Nanobody design against Flavobacteriaceae 30S ribosomal protein S30

The nanobody covered a patch of the target, 30S ribosomal protein S30 from Flavobacteriaceae, where the edge of a strand lay beside a helix bearing aromatic and acidic side chains. All structures and binding outcomes here were computed, and none was measured in an assay.

Target sequence: MEFTIQFVQTPTNDVAHDIVFDKLEQLGEHYSWLIRAKVFFRDVKDSKGKGKICEITLSCPGPQVFASSDEESFEAAAKETIRDLDVQLKKRKDEMQEH

Starting nanobody: QVQLQESGGGLVQPGGSLRLSCAASGFTFSDYFMYWVRQAPEKGLEWVSTITPSGSFTYYKDSVKGRFTVSRDNAKNTLYLQMNSLKPEDAAQYYCAKSPGQEFVRGRSFEDKLYRGQGTQVTVSS

The two are predicted to dock like this:
Amino acid sequence: MEFTIQFVQTPTNDVAHDIVFDKLEQLGEHYSWLIRAKVFFRDVKDSKGKGKICEITLSCPGPQVFASSDEESFEAAAKETIRDLDVQLKKRKDEMQEH
Amino acid sequence: QVQLQESGGGLVQPGGSLRLSCAASGFTFSDYFMYWVRQAPEKGLEWVSTITPSGSFTYYKDSVKGRFTVSRDNAKNTLYLQMNSLKPEDAAQYYCAKSPGQEFVRGRSFEDKLYRGQGTQVTVSS
Repeated sequence: MEFTIQFVQTPTNDVAHDIVFDKLEQLGEHYSWLIRAKVFFRDVKDSKGKGKICEITLSCPGPQVFASSDEESFEAAAKETIRDLDVQLKKRKDEMQEH
Repeated sequence: QVQLQESGGGLVQPGGSLRLSCAASGFTFSDYFMYWVRQAPEKGLEWVSTITPSGSFTYYKDSVKGRFTVSRDNAKNTLYLQMNSLKPEDAAQYYCAKSPGQEFVRGRSFEDKLYRGQGTQVTVSS
């Protein structure tokens, strides 16, 4: 699986990057039909302590798989987005493997 | 103007060590993911290692894990590759590289488009 990870107009958070990198490596090994992932991290300055956004789009046969989370840290946003992707990918795998 | 200048290649025996260096200029080095890629004769470009902008995380091709160490000195705008326990299959032209933007990229369609220096030759023979 090919992938890109970008921190849009905000400094790279190496820990959040590593969380997503490790998971995307694992997903590519487990779901061999995944083609590409695009990851965006955004900082929407929010006085309530949220505003760290992680967005992940997965390209695959059929419709894209997308997840997004808005949390107090990029690490938390990465983890929640990954959890959502895991749920969606298990469902997509069952649909694709119906023989 | 982006410039990457590799050095430190040479001839070593199997099991030997080399330390590659890459002097970077023309961009804010500390903002970019940096890469080592290599090319053996009659082969395509092969990803070897990646390091995060701060240097806190490093990633390696499976065949070099435990033998190669990537590092960076952001104060000196320099990227390094320490190569230990060298094998004949490690012989290649080694390139220091960066993506055109500040994003991390992974995969052949992106790695072939990395901005590379002129490279430095590593030869492993008895």

The binder's CDR3 loop paired backbone to backbone with target Phe3 and Ile5 in the strand, while CDR1 and CDR2 met the stretch from target Thr12 to Phe21. Each candidate was made from the working design, the best found up to that point.

1. F57W and Y59F changed binder Phe57, which lay against target Asp14, Val15 and Asp18, and binder Tyr59, which touched target Phe21 and hydrogen-bonded to His17 and Asp18. Predicted affinity turned out far lower, and the starting design stayed. The candidate could not be placed reliably, so neither the larger ring nor the missing hydroxyl could be singled out.

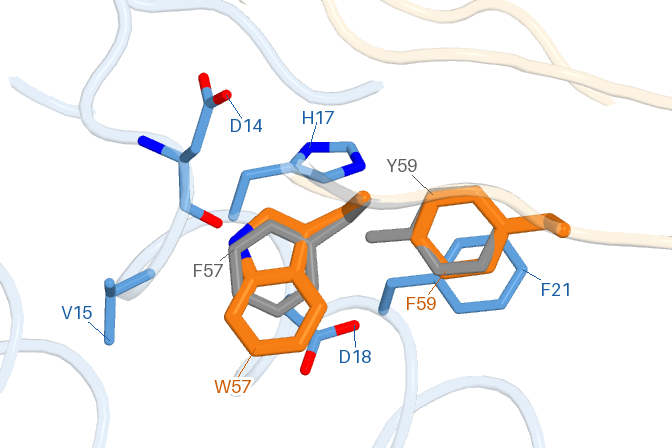
F57W and Y59F laid onto the earlier pose, with old side chains gray, new ones orange, and target Asp14, Val15, His17, Asp18 and Phe21 blue. Throughout, dashed lines are the polar contacts of just the one model drawn; a bond that most other predictions lack is treated as absent in the text.

2. R106L replaced binder Arg106, which paired with target Phe3 and formed a salt bridge with target Glu25. The variant's modelled grip was far tighter, and it became the working design. Leu106 kept the backbone bond and nestled against target Phe3 and Phe21. A compact hydrophobic side chain probably suited these rings well enough to outweigh the lost salt bridge.

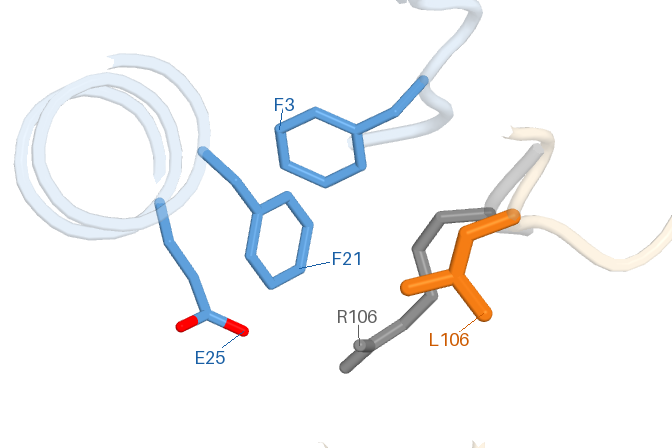
R106L with target Phe3, Phe21 and Glu25.

3. S99T and R108P changed binder Ser99, which had no lasting target contact, and Arg108, whose backbone hydrogen-bonded to target Glu2. With both made, the nanobody was predicted to bind better, and both were carried forward. Pro108 rested against target Glu2, while Thr99 stayed out of contact. Proline may have steadied the loop, although neither change was tested alone.

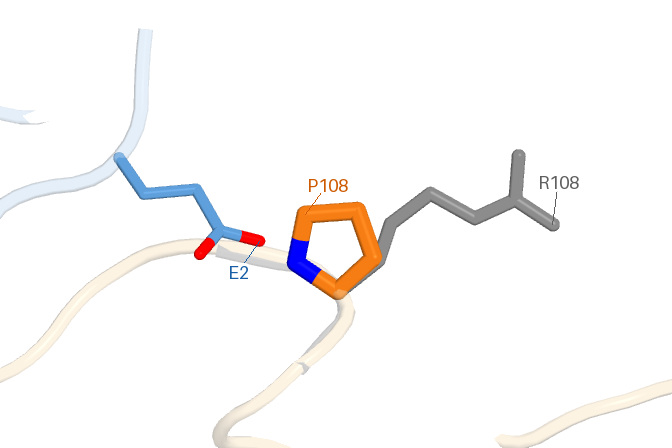
R108P with target Glu2.

4. Y59K and F104Y altered binder Tyr59, which met target His17, Asp18 and Phe21, and binder Phe104, seated among target Phe3, Ile5, His17 and Phe21. In the model, the variant seemed to bind far less strongly than the working design, and it was dropped. No dependable bound arrangement emerged to explain why.

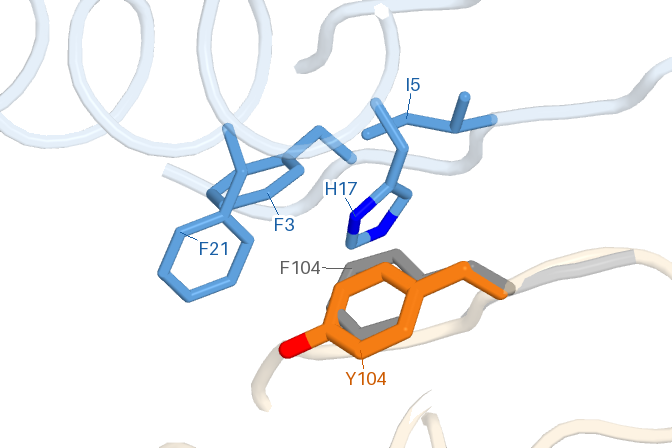
F104Y with target Phe3, Ile5, His17 and Phe21.

5. P100E replaced binder Pro100, a CDR3 residue without persistent target contact. Computed affinity turned out essentially unchanged, so proline stayed. Glu100 did not engage the target either, which probably explained the tolerance.

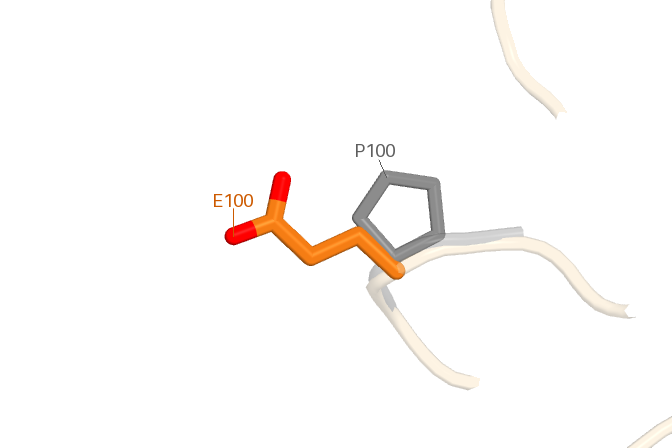
P100E, with no target residue near enough to draw.

6. V105Q changed binder Val105, which only grazed target Phe3 and Thr4. The predicted grip was hardly tighter or looser than before, and valine was retained. Gln105 brushed the same residues, suggesting that this side chain mattered little despite lying between the strand-pairing positions.

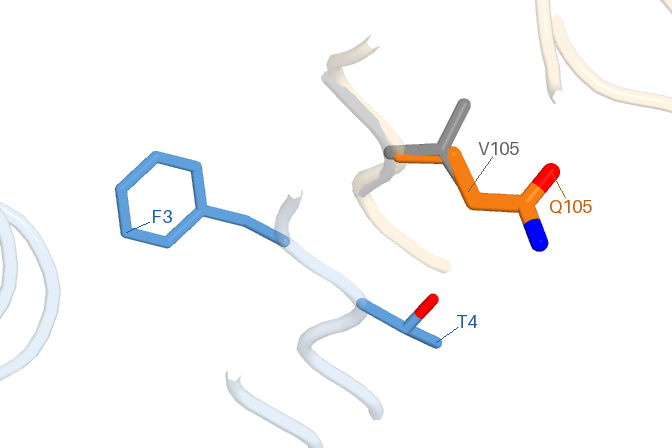
V105Q with target Phe3 and Thr4.

7. F104I and L106R changed binder Phe104 and Leu106, which paired with the target strand and both touched target Phe3 and Phe21. With these changes, the nanobody was expected to bind far worse, and neither was kept. The backbone bonds survived and Arg106 regained its salt bridge with target Glu25, but Ile104 no longer reached target Phe3. Undoing R106L probably contributed, leaving the cost of isoleucine uncertain.

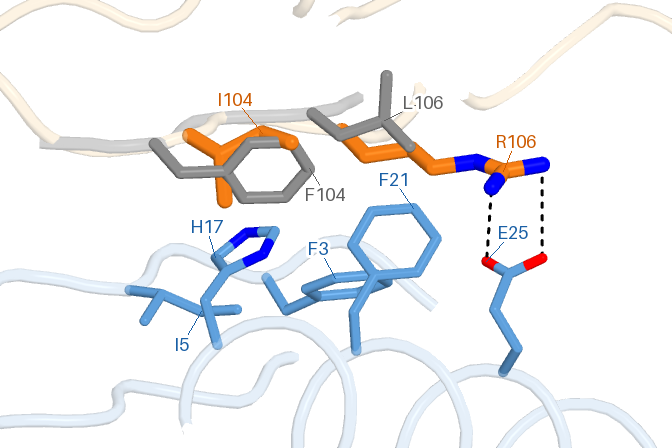
F104I and L106R with target Phe3, Ile5, His17, Phe21 and Glu25.

8. D112E lengthened binder Asp112, which had no regular contact with the target. The modelled variant seemed to bind about as strongly as the working design and was not adopted. Glu112 kept the charge and also stayed clear, so the interface probably felt little difference.

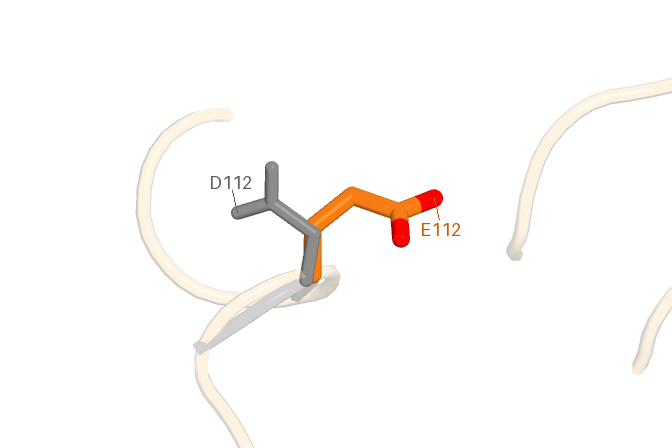
D112E, with no target residue within drawing range.

9. S56H and F104Y changed binder Ser56, which skimmed target Asp14, and binder Phe104, which bridged the target's strand and helix. Predicted affinity turned out far lower, and the pair was discarded. Both new residues kept the old contacts, but binder Phe33 left target Thr12, and contacts with target Glu2 thinned. The added tyrosine hydroxyl may have fitted poorly in a largely nonpolar site, though His56 could also have contributed.

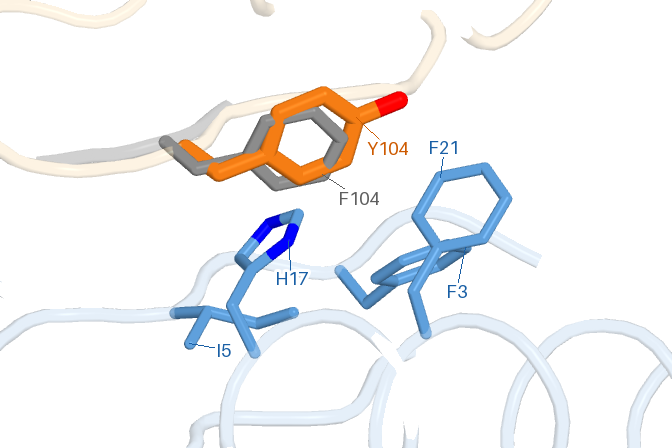
F104Y with target Phe3, Ile5, His17 and Phe21.

10. S54I and F104Y combined the same bridging-ring change with replacement of binder Ser54, whose backbone and side chain hydrogen-bonded to target Asp14. The computed grip was far looser, and the working design stood. Tyr104 kept its neighbours, while Ile54 merely leaned on target Asp14, which now bonded to binder Ser56. Every candidate carrying F104Y had fared badly, which cast suspicion on tyrosine without isolating it.

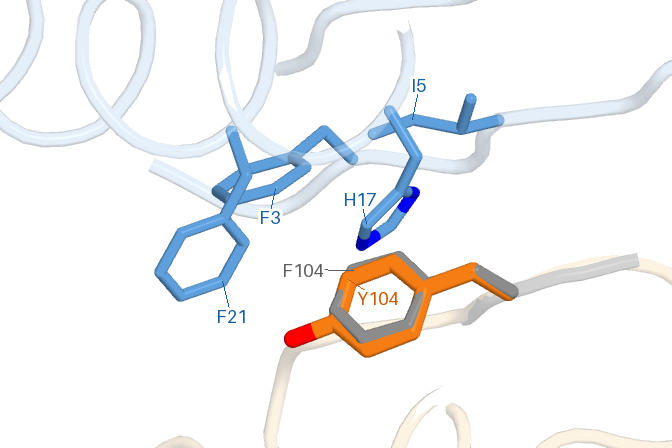
F104Y among target Phe3, Ile5, His17 and Phe21.

11. F57L and S109R changed binder Phe57, which covered target Asp14, Val15 and Asp18, and binder Ser109, which hydrogen-bonded to target Glu2. With both made, the nanobody was predicted to bind far worse, and they were set aside. The binder shifted, Leu57 missed target Val15, and Arg109 found no stable partner despite its positive charge. Weakening both ends of the interface was a plausible cause.

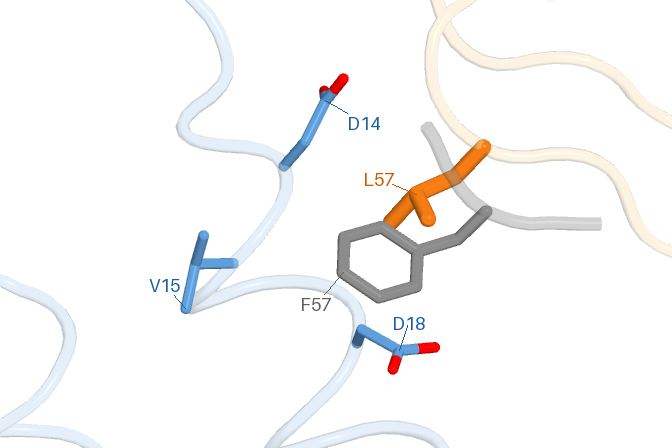
F57L with target Asp14, Val15 and Asp18.

12. P53S and P108R replaced binder Pro53, against target Thr12, and binder Pro108, against target Glu2. In the prediction, the variant bound far less strongly than the working design, so both prolines stayed. In a shifted pose, Ser53 only grazed the target, while Arg108 paired with target Phe3 and formed a salt bridge with target Glu25. Binder Phe104 and Leu106 lost their backbone bonds to the strand, which probably cost more than the new contacts returned.

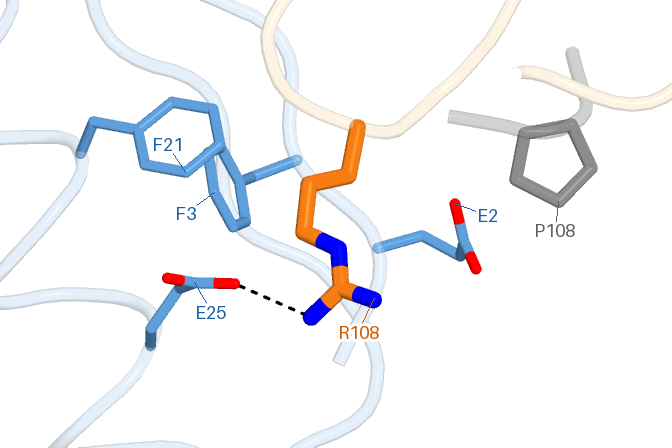
P108R, with the old binder laid onto the new pose, beside target Glu2, Phe3, Phe21 and Glu25.

13. S56L enlarged binder Ser56, which lay at the fringe of target Asp14. Modelled affinity turned out about the same, and serine stayed. Leu56 made fuller contact with that aspartate, but a hydrocarbon beside a charged group apparently offered little.

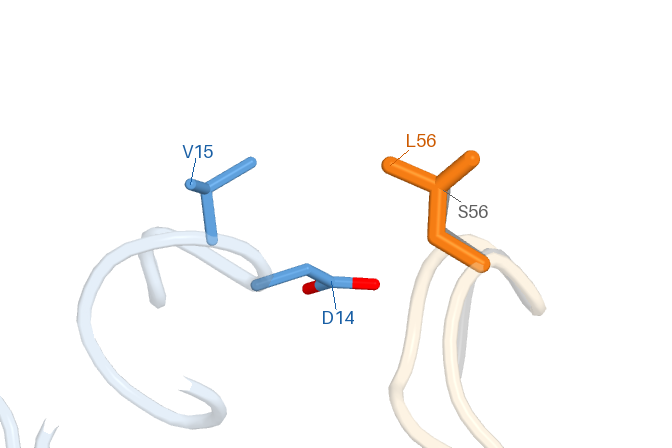
S56L with target Asp14 and Val15.

14. F110L changed binder Phe110, which rested on target Glu2. The expected grip was much as before, and the change was not kept. Leu110 lost steady contact, while binder Lys113 formed a salt bridge with target Glu2. Either the ring contributed little or the new bridge compensated.

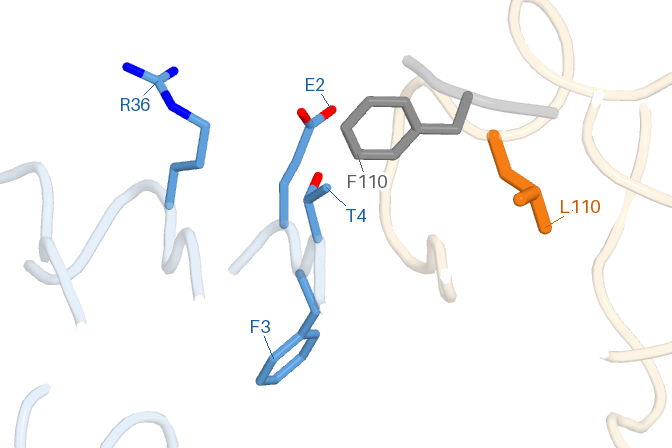
F110L with target Glu2, Phe3, Thr4 and Arg36.

15. F57N put a small polar residue in place of binder Phe57, which spanned target Asp14, Val15 and Asp18. With this change, the nanobody was predicted to bind far worse, and phenylalanine remained. Asn57 hydrogen-bonded to the backbone of target Asp14 but gave up the packing, and binder Ser54 lost its backbone bond to that aspartate. New polar contacts apparently could not replace a broad ring lying on the helix.

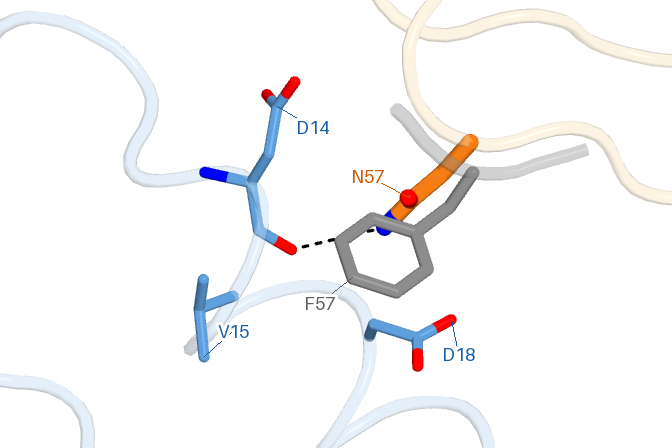
F57N with target Asp14, Val15 and Asp18.

16. S54G and F110Y changed binder Ser54, a hydrogen-bond partner of target Asp14, and binder Phe110, a neighbour of target Glu2. The modelled variant seemed to bind less strongly than the working design and was dropped. Tyr110 additionally reached target Thr4, and the backbones of binder Gly54, Gly55 and Ser56 bonded to target Asp14. Losing the serine hydroxyl or loosening the loop may have hurt, but the changes could not be separated.

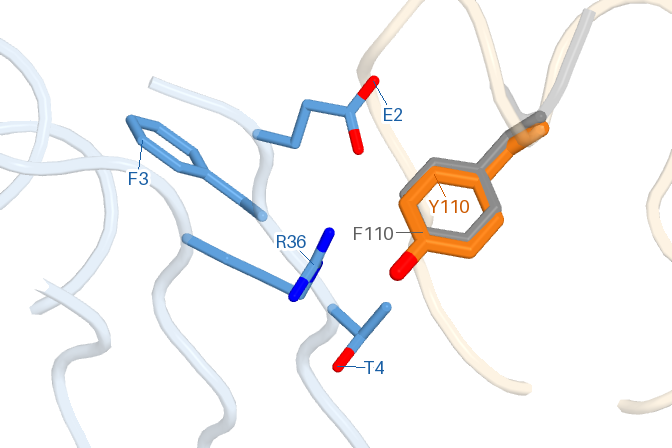
F110Y with target Glu2, Phe3, Thr4 and Arg36.

17. F110Q exchanged the ring of binder Phe110, beside target Glu2, for an amide. Predicted affinity turned out roughly unchanged, and the working design stood. Gln110 still touched target Glu2, although binder Ser109 lost its backbone bond there. Position 110 apparently did not need an aromatic ring.

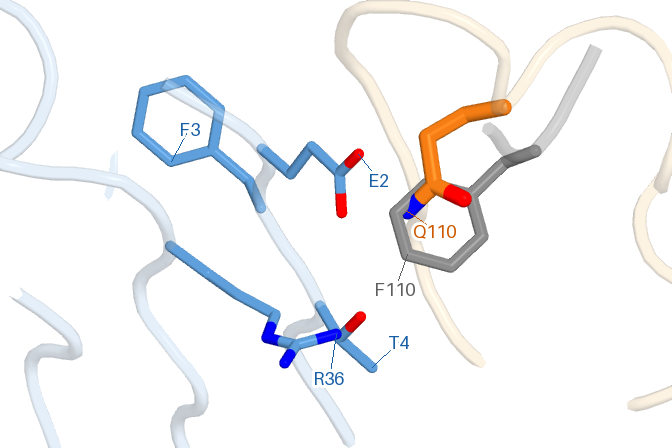
F110Q with target Glu2, Phe3, Thr4 and Arg36.

18. F33D and S54H changed binder Phe33, which lay on target Thr12 and His17, and binder Ser54, which held target Asp14. The computed grip was far looser, and neither change was retained. Asp33 traded its packing for a hydrogen bond to target His17, while His54 kept the backbone bond to target Asp14 without the side-chain one. Lost packing, added negative charge near an acidic helix, or the missing hydroxyl could each have contributed.

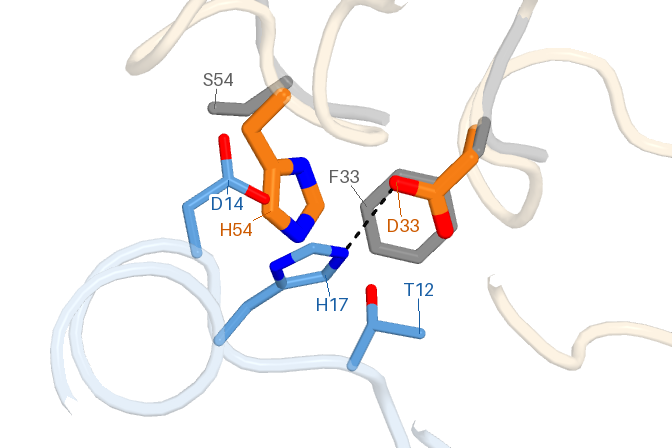
S54H and F33D with target Thr12, Asp14 and His17.

19. T52Y enlarged binder Thr52, which touched and hydrogen-bonded to target Asp14. With tyrosine there, the nanobody was expected to bind far worse, so threonine stayed. Tyr52 bonded instead to target His17 and the backbone of Asp18. Binder Phe33 and Pro53 left target Thr12, and binder Ser54 lost its backbone bond to target Asp14, suggesting that the bulky ring displaced its neighbours.

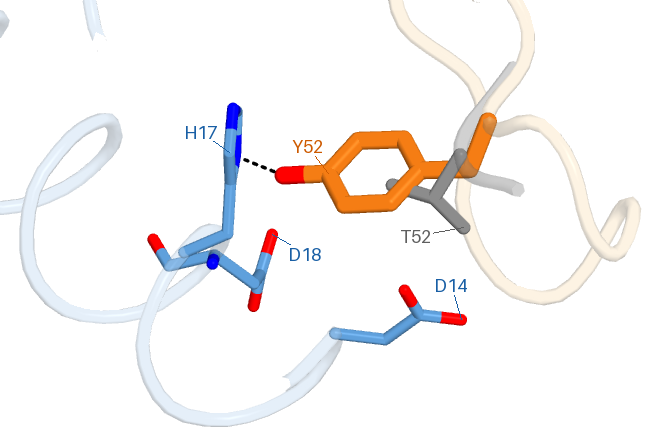
T52Y with target Asp14, His17 and Asp18.

The best design overall was candidate 3, carrying S99T, R106L and R108P. It was predicted to bind far better than the starting nanobody, and its interface was modelled with confidence.

Final nanobody: QVQLQESGGGLVQPGGSLRLSCAASGFTFSDYFMYWVRQAPEKGLEWVSTITPSGSFTYYKDSVKGRFTVSRDNAKNTLYLQMNSLKPEDAAQYYCAKTPGQEFVLGPSFEDKLYRGQGTQVTVSS

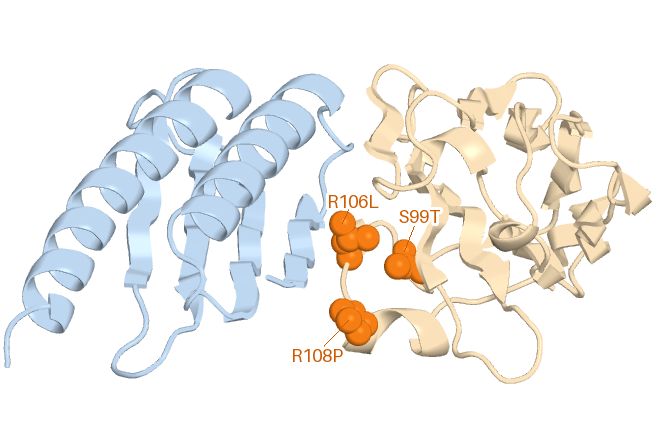
The final complex, with the target pale blue, the binder pale orange, and side chains that differ from the start as orange spheres.

Along the target strand, the predictions favored backbone pairing backed by hydrophobic side chains: binder Phe104 among target Phe3, Ile5, His17 and Phe21, and binder Leu106 against target Phe3 and Phe21. Leucine over arginine at 106 was the only gain traced to a single change, since binder Pro108 and Thr99 arrived together. Along the helix, the favored binder had aromatic residues at 33, 57 and 59, and small hydroxyl-bearing residues at 52 and 54 to hold target Asp14. Single changes supported binder Phe57 and Thr52 directly, while the case for positions 33, 54, 59 and 104 rested on contacts and paired changes.

Binder positions 56, 100, 105, 110 and 112 tolerated the single changes tried, without gain. The predictions argued against bulk at 52, a small polar residue at 57, arginine at 106 and, less certainly, tyrosine at 104. They favored preserving close packing and strand pairing over trading either for new hydrogen bonds or a salt bridge with target Glu25.